# Nanobody mutants against a putative nucleic acid-binding protein

The target is a putative nucleic acid-binding protein from Acidobacteriota.

Target sequence: MSGRFFLDTNIFIYSLDGTAPKKAHRALELISEGVTSGRGIISYQVVQEFFNFALRKAKTPMTIPDAEQYLRIILRPLLFLHSSEAFFGEALHVQGSHRLSWYDSLIVAAAIRAESAILYSEDLQHGQYFGRLQVKNPFL

Starting nanobody, numbered sequentially along the chain: EVQLQASGGGLVQAGGSLRLSCAASRSDSIILEMGWYRQAPGKQRELVASIGLFGNTNYPDSVKGRFAISRDNAENTVYLQMNSLKPEDTAVYYCNTRIISGKEFWGQGTQVTVSS

Modelled complex:
């Protein structure tokens, strides 16, 4: 069954990191499939976290023109979810029901709101379910 | 289309150092990876060093600890500092880029000759 899948921030970071070529290749496959099929989803938080890394934390920062291009070509086609009171309420419910960090609760809530079957994440527990949503670590 | 202009090769005595540079033309596409390859007569082209967009590096064992790659994203330029050079390092050195689409571009090469 082809369903929507949500991509966590590290997918994008690994896709651009040549020092882990197997992870980079796998991450690129997921991003490409997400964009071309229309089934890949991210939230505003993934965009914020990606650019915090790419512009501030990376050893060699991405230039602004490159960042603008990456936003337009790669991130924008995937960007489906934005904030709202209703969304934050859903994230608070996830936090109350599970022992997650606030930012992990936001990612899980976004994947649920997008009606995703899969949340691809390295940092969350592989195989864990949140309702119908299953977390998968794509690098195992 | 990315055009690559390499410089810095030459003749050096064993134990010496050289610094190669390679400037990439501006492109509408993000340059993900930049690197250096070399080819000695009768041998296949081999990776010498590569560096990703965010600064992570990769080296084969033959040059690890002796060569250092760096990049300047604002100038689209990659550098290779080659120290403790050996006669076995004699080759034509080629710079290379890979853009976000996966497409690769190559420079014309610069000769490095290490004498005994």
């Amino acid at each position: 069954m082809s369903g929507r899948f949500f991509l966590d921030t590290n997918i994008f970071i690994y896709s651009l990191d040549g020092t882990a070529p197997k992870k980079a290749h796998r991450a690129l496959e997921l991003i490409s499939e997400g964009v071309t099929s229309g089934r890949g989803i991210i939230s505003y938080q993934v965009v914020q976290e990606f650019f915090n890394f790419a512009l501030r934390k990376a050893k060699t920062p991405m230039t602004i023109p490159d960042a603008e291009q990456y936003l337009r070509i790669i991130l924008r086609p995937l960007l489906f979810l934005h904030s709202s009171e209703a969304f934050f309420g859903e994230a608070l419910h996830v936090q109350g029901s599970h022992r997650l960090s606030w930012y992990d609760s936001l990612i899980v809530a976004a994947a649920i709101r997008a009606e995703s079957a899969i949340l691809y994440s390295e940092d969350l527990q592989h195989g864990q379910y949140f309702g119908r949503l299953q977390v998968k670590n794509p690098f195992l | 289309e990315v055009q690559l202009q390499a410089s810095g090769g030459g003749l050096v005595q064993a134990g010496g150092s050289l610094r190669l540079s390679c400037a990439a033309s501006r492109s509408d596409s993000i340059i993900l990876e930049m690197g250096w390859y070399r080819q000695a007569p009768g041998k296949q082209r081999e990776l010498v060093a590569s560096i990703g967009l965010f600064g992570n590096t990769n080296y084969p064992d033959s040059v690890k600890g002796r060569f250092a790659i760096s990049r300047d994203n604002a100038e689209n330029t990659v550098y290779l500092q080659m120290n403790s050079l050996k006669p076995e390092d004699t080759a034509v050195y080629y710079c290379n880029t890979r853009i976000i689409s996966g497409k690769e571009f190559w420079g014309q090469g610069t000769q490095v000759t290490v004498s005994s």

All structures and binding effects described here are computed predictions, and none has been measured.

## Ser29Arg

In the starting design, our baseline, Ser29 of the nanobody's CDR1 only grazes the target's Gln69. Swapping it for arginine is expected to reduce affinity. The longer, charged side chain makes no better contact with Gln69, while nanobody Phe54 loses a backbone hydrogen bond to target Thr60. Arginine seems to bring nothing that offsets this loss.

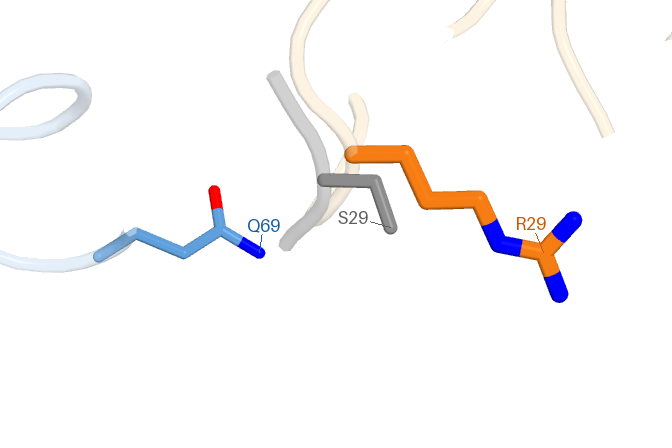
Ser29Arg beside target Gln69, with the old side chain in gray, the new one in orange and target residues in blue. Here and below, any dashes link polar atoms that lie close in one sampled model; a bond that most other predictions lack is treated as absent in the text.

## Glu33Phe

Glu33, also in CDR1, just brushes target Gly18. A phenylalanine here is expected to reduce affinity. The ring does pack against target Asp17 and Gly18, but CDR2 residues Leu53, Phe54 and Gly55 lose backbone hydrogen bonds to target Thr60. The added packing probably comes at the cost of shifting CDR2.

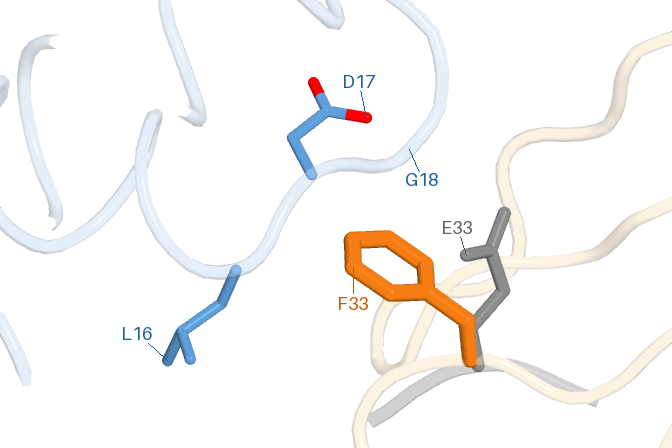
Glu33Phe with target Leu16, Asp17 and Gly18.

## Phe54Ser + Gly55Arg

In CDR2, Phe54 lies against the target's Ile13, Leu16, Phe50, Phe53, Ala54 and Ala58, and its backbone hydrogen-bonds to Lys59 and Thr60. The backbone of neighboring Gly55 also bonds to Thr60. Together, these swaps are expected to reduce affinity sharply, and no reliable binding pose emerges. Serine may leave a hydrophobic pocket empty, or arginine may strain a loop that needs glycine's flexibility. This mutant cannot separate the two.

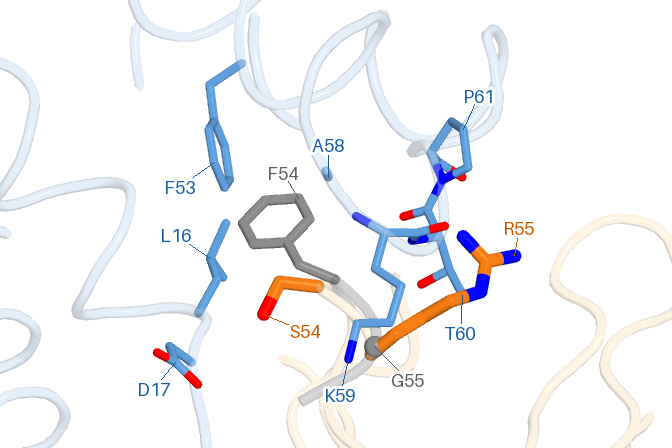
Phe54Ser + Gly55Arg overlaid on the baseline pose, near target Leu16, Phe53, Ala58 and Thr60.

## Ile30Val + Gly52Tyr

Ile30 in CDR1 rests on target Asp66 and Tyr70, while Gly52 in CDR2 scarcely reaches target Thr60. The pair of swaps is expected to enhance affinity, and both enter the baseline.

Val30 keeps the isoleucine's partners and adds Gln69, and Tyr52 packs against target Asp17 and Gly18. Nanobody Leu53 gains target Met62 but gives up its backbone bond to Thr60, and Phe54 loses its contacts with Phe50 and Lys59. A ring where there was no side chain plausibly adds useful surface, though neither swap can take the credit alone.

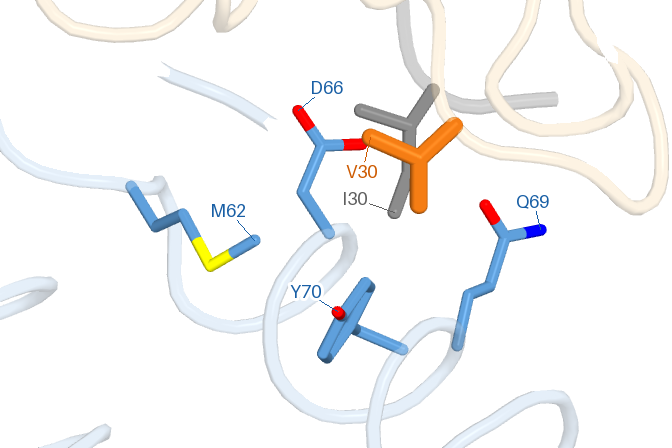
Ile30Val, one of the paired swaps, with target Met62, Asp66, Gln69 and Tyr70.

## Phe54Met

Nanobody Phe54 now sits among target Leu16, Phe53, Ala54 and Ala58, bonded backbone to backbone with Thr60. With methionine in its place, the mutant is expected to reduce affinity greatly. The complex no longer has a convincing pose. Methionine is hydrophobic but flexible, so the pocket likely depends on the flat, rigid shape of the phenyl ring as well as its nonpolar character.

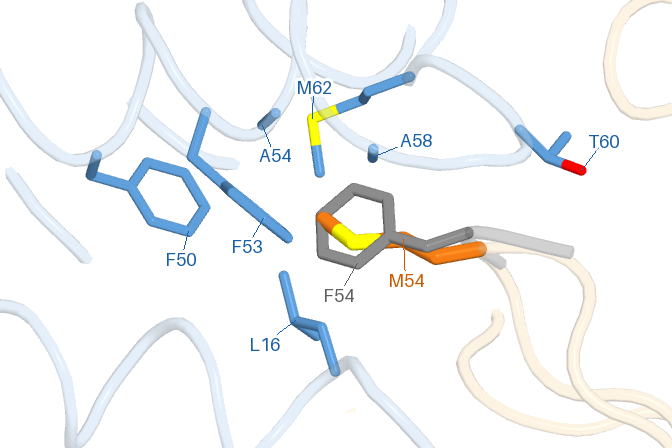
Phe54Met among target Leu16, Phe53, Ala54 and Ala58.

## Arg98Trp

Arg98 in CDR3 makes only glancing contact with target Leu28. Tryptophan at this position is expected to reduce affinity. The indole finds no stable partner on the target, although nanobody Ile100 picks up target Ile73. These contacts do not explain the decline, but a nearby leucine appears to be too little to make a large aromatic group useful.

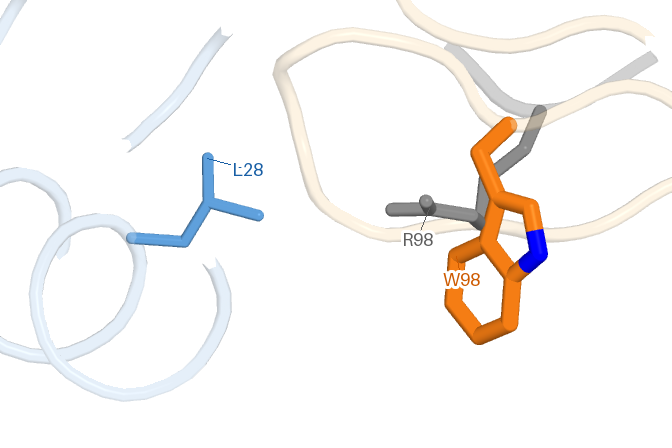
Arg98Trp near target Leu28.

## Leu53Tyr

The baseline's Leu53, in CDR2, leans on target Met62. Changing it to tyrosine is expected to enhance affinity, so the swap is carried forward.

Tyr53 packs against target Leu16, Met62 and Asp66. It hydrogen-bonds to Asp66 and to the backbone of Thr63, and its own backbone pairs with that of Leu16. Elsewhere, nanobody Leu32 gains target Leu28, and Tyr52 gains Leu16 and Ala24. Tyrosine probably suits this mixed surface because its ring covers nonpolar side chains while its hydroxyl can reach polar groups beyond them.

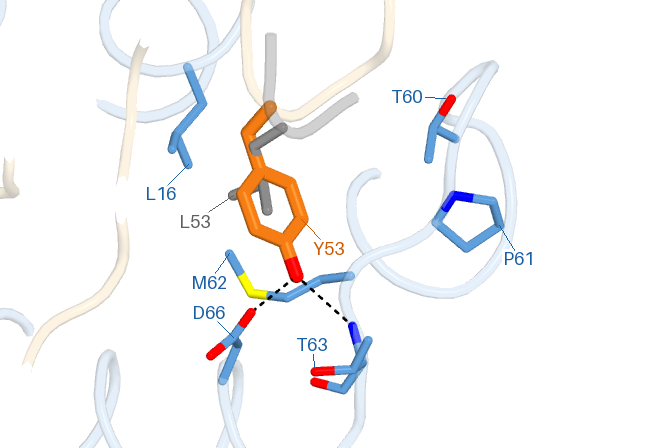
Leu53Tyr with target Leu16, Met62, Thr63 and Asp66.

## Val30Thr + Tyr53Asn

Nanobody Val30 touches target Asp66, and Tyr53 spans Leu16, Met62, Thr63 and Asp66. Making both positions small and polar is expected to reduce affinity by a wide margin, leaving no dependable pose. Asparagine can form hydrogen bonds but lacks tyrosine's reach and broad face, which makes it the likelier cause. Threonine's added polarity may contribute too, since the swaps come together.

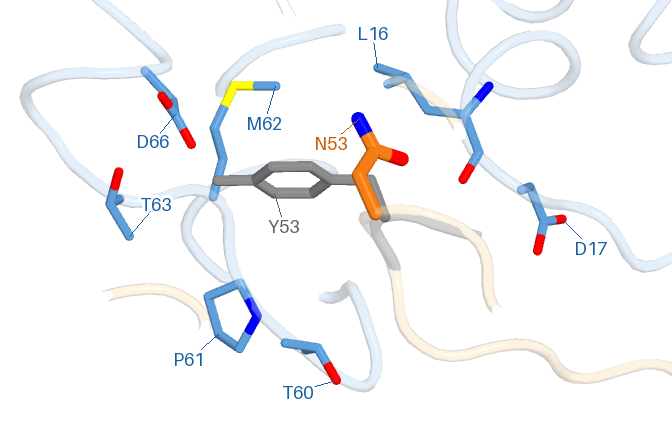
Tyr53Asn from the double mutant, overlaid on the baseline pose with target Leu16, Met62, Thr63 and Asp66.

## Phe54Trp

In this baseline, nanobody Phe54 contacts target Leu16, Asp17, Phe53, Ala54 and Ala58, with backbone bonds to Leu16 and Thr60. Enlarging the ring to tryptophan is expected to reduce affinity severely. The mutant cannot be placed on the target with confidence. Taken with the methionine result, this suggests a pocket that selects for phenylalanine's particular size and shape, with little room for a fused ring.

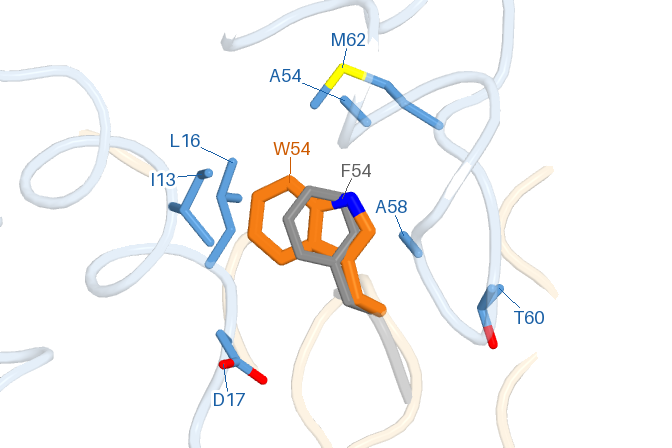
Phe54Trp overlaid on the baseline pose, among target Ile13, Leu16, Ala54 and Ala58.

## Tyr52Ile

Nanobody Tyr52 lies across target Leu16, Asp17, Gly18 and Ala24. The isoleucine mutant is expected to reduce affinity substantially, and its pose is uncertain. A flat ring can settle close to the exposed backbone around a glycine, and a shorter, branched side chain probably cannot cover the same stretch.

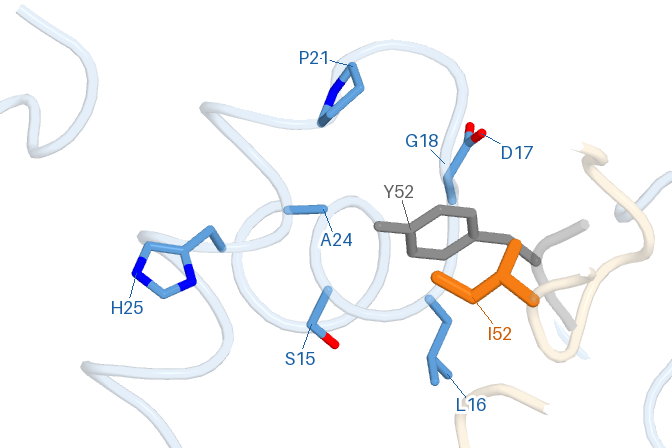
Tyr52Ile with target Leu16, Asp17, Gly18 and Ala24.

## Ile100Arg

Ile100 in CDR3 nestles against Tyr70, Ile73 and Ile74, a hydrophobic patch on a target helix. Putting arginine there is expected to reduce affinity steeply. No trustworthy pose remains. The likely trouble is that a charged group, which is costly to strip of water, now faces largely nonpolar side chains.

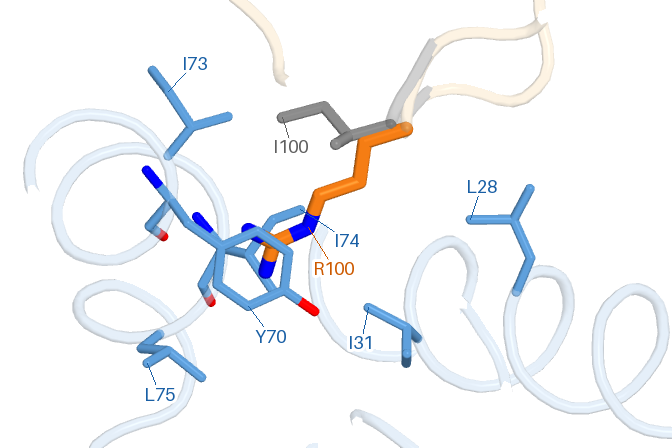
Ile100Arg overlaid on the baseline pose, facing target Tyr70, Ile73 and Ile74.

## Tyr52Ser

This swap keeps a hydroxyl at nanobody position 52 but removes the ring that covers target Leu16, Asp17, Gly18 and Ala24. It is expected to reduce affinity markedly. Ser52 retains only Asp17, and nanobody Ile100 loses target Ile73. A hydroxyl so close to the backbone seems unable to replace the ring's reach and packing.

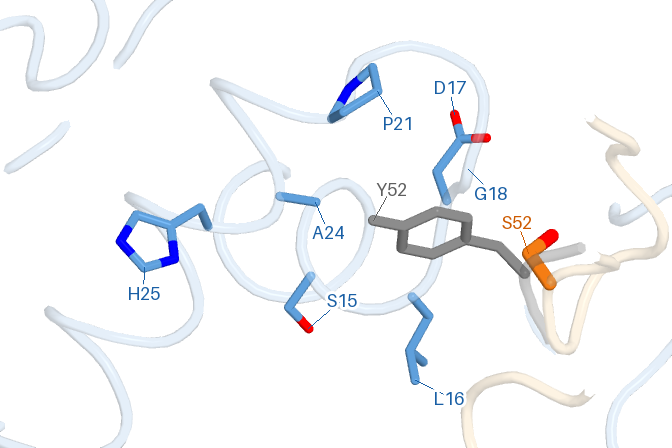
Tyr52Ser near target Leu16, Asp17, Gly18 and Ala24.

## Phe54Asn + Ile100Pro

Nanobody Phe54 fills the pocket between target Leu16, Phe53, Ala54 and Ala58, and Ile100 covers target Tyr70, Ile73 and Ile74. Replacing both is expected to reduce affinity drastically, with no credible pose. Asparagine brings a polar amide to a nonpolar pocket, and proline constrains the CDR3 backbone. Either could be enough, and their shares are unknown.

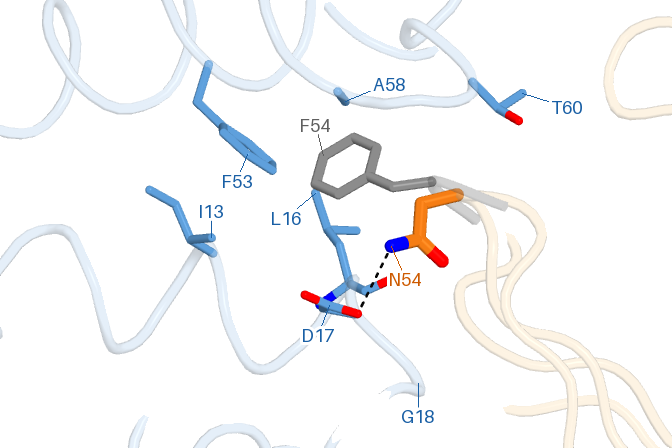
Phe54Asn from the double mutant, with target Ile13, Leu16, Phe53 and Ala58.

## Leu32Val

Leu32 in CDR1 packs against target Leu16 and Leu28. Trimming it to valine is expected to enhance affinity, and this mutant becomes the baseline. Val32 keeps both leucine partners, while nanobody Ile100 loses target Ile73, so these contacts alone do not explain the gain. Perhaps the shorter side chain lets its neighbors settle closer: in this baseline, nanobody Tyr52 hydrogen-bonds to target His25, and Arg98 packs against His25 and Leu28.

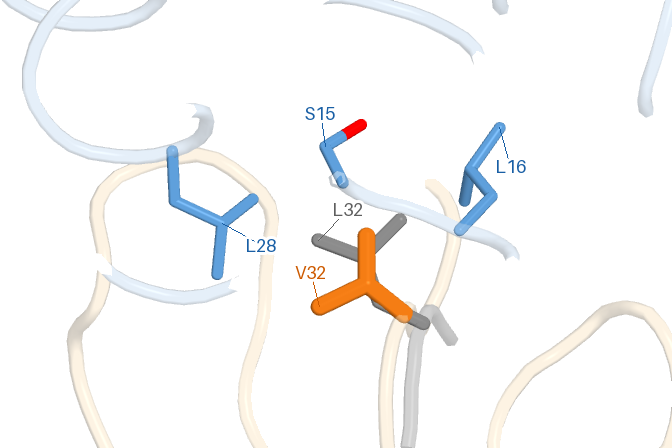
Leu32Val with target Ser15, Leu16 and Leu28.

## Tyr52Val

Nanobody Tyr52 now combines its bond to target His25 with packing on Leu16, Asp17, Gly18 and Ala24. Valine in its place is expected to reduce affinity considerably. Val52 still touches Leu16, Asp17 and Gly18 but reaches neither Ala24 nor His25, and nanobody Arg98 also loses His25. As with isoleucine and serine, the side chain appears too short to span the site.

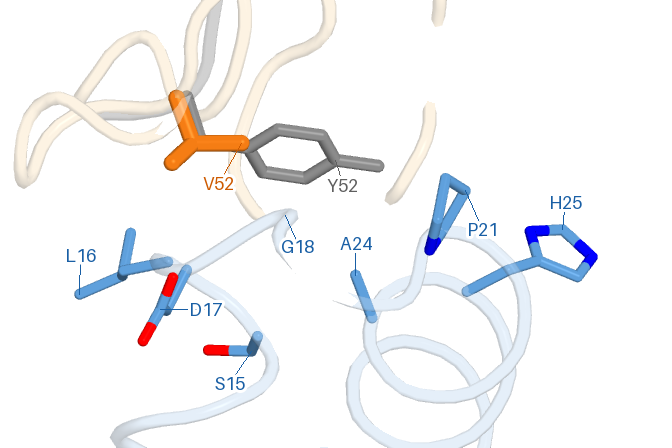
Tyr52Val with target Leu16, Asp17, Gly18, Ala24 and His25.

## The resulting design

The best design carries Ile30Val + Leu32Val + Gly52Tyr + Leu53Tyr. Together these swaps are expected to enhance affinity greatly over the starting nanobody, and the interface is predicted with confidence.

Final sequence: EVQLQASGGGLVQAGGSLRLSCAASRSDSVIVEMGWYRQAPGKQRELVASIYYFGNTNYPDSVKGRFAISRDNAENTVYLQMNSLKPEDTAVYYCNTRIISGKEFWGQGTQVTVSS

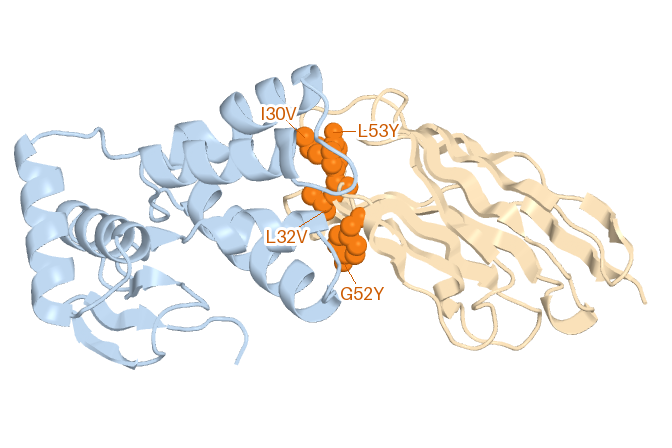
The whole final complex, with the target in pale blue, the nanobody in pale orange and side chains that differ from the start as orange spheres.

## What this target wants from a binder

The predictions favor three consecutive aromatic residues in CDR2, all touching target Leu16. Tyr52 stretches from Asp17 and Gly18 to Ala24 and His25. Tyr53 combines packing on Met62 with hydrogen bonds to Thr63 and Asp66. Phe54 fits the pocket lined by target Phe53, Ala54 and Ala58. Backbone bonds to Leu16 and Thr60 help seat the loop, and nanobody Asn56 adds hydrogen bonds to target Asp17.

Around this core, the predictions favor compact nonpolar side chains: Val32 against target Leu16 and Leu28, Ile100 against Tyr70 and Ile74, and Val30 against Asp66 and Tyr70, although Val30 is never tested alone. At the edge, the backbones of nanobody Ser27 and Asp28 bond to target Gln69.

The predictions weigh most heavily against shortening Tyr52, replacing Phe54 even with methionine or tryptophan, and putting arginine at position 100. They also disfavor arginine at 29, phenylalanine at 33 and tryptophan at 98, positions where the original side chains made only slight contact when swapped.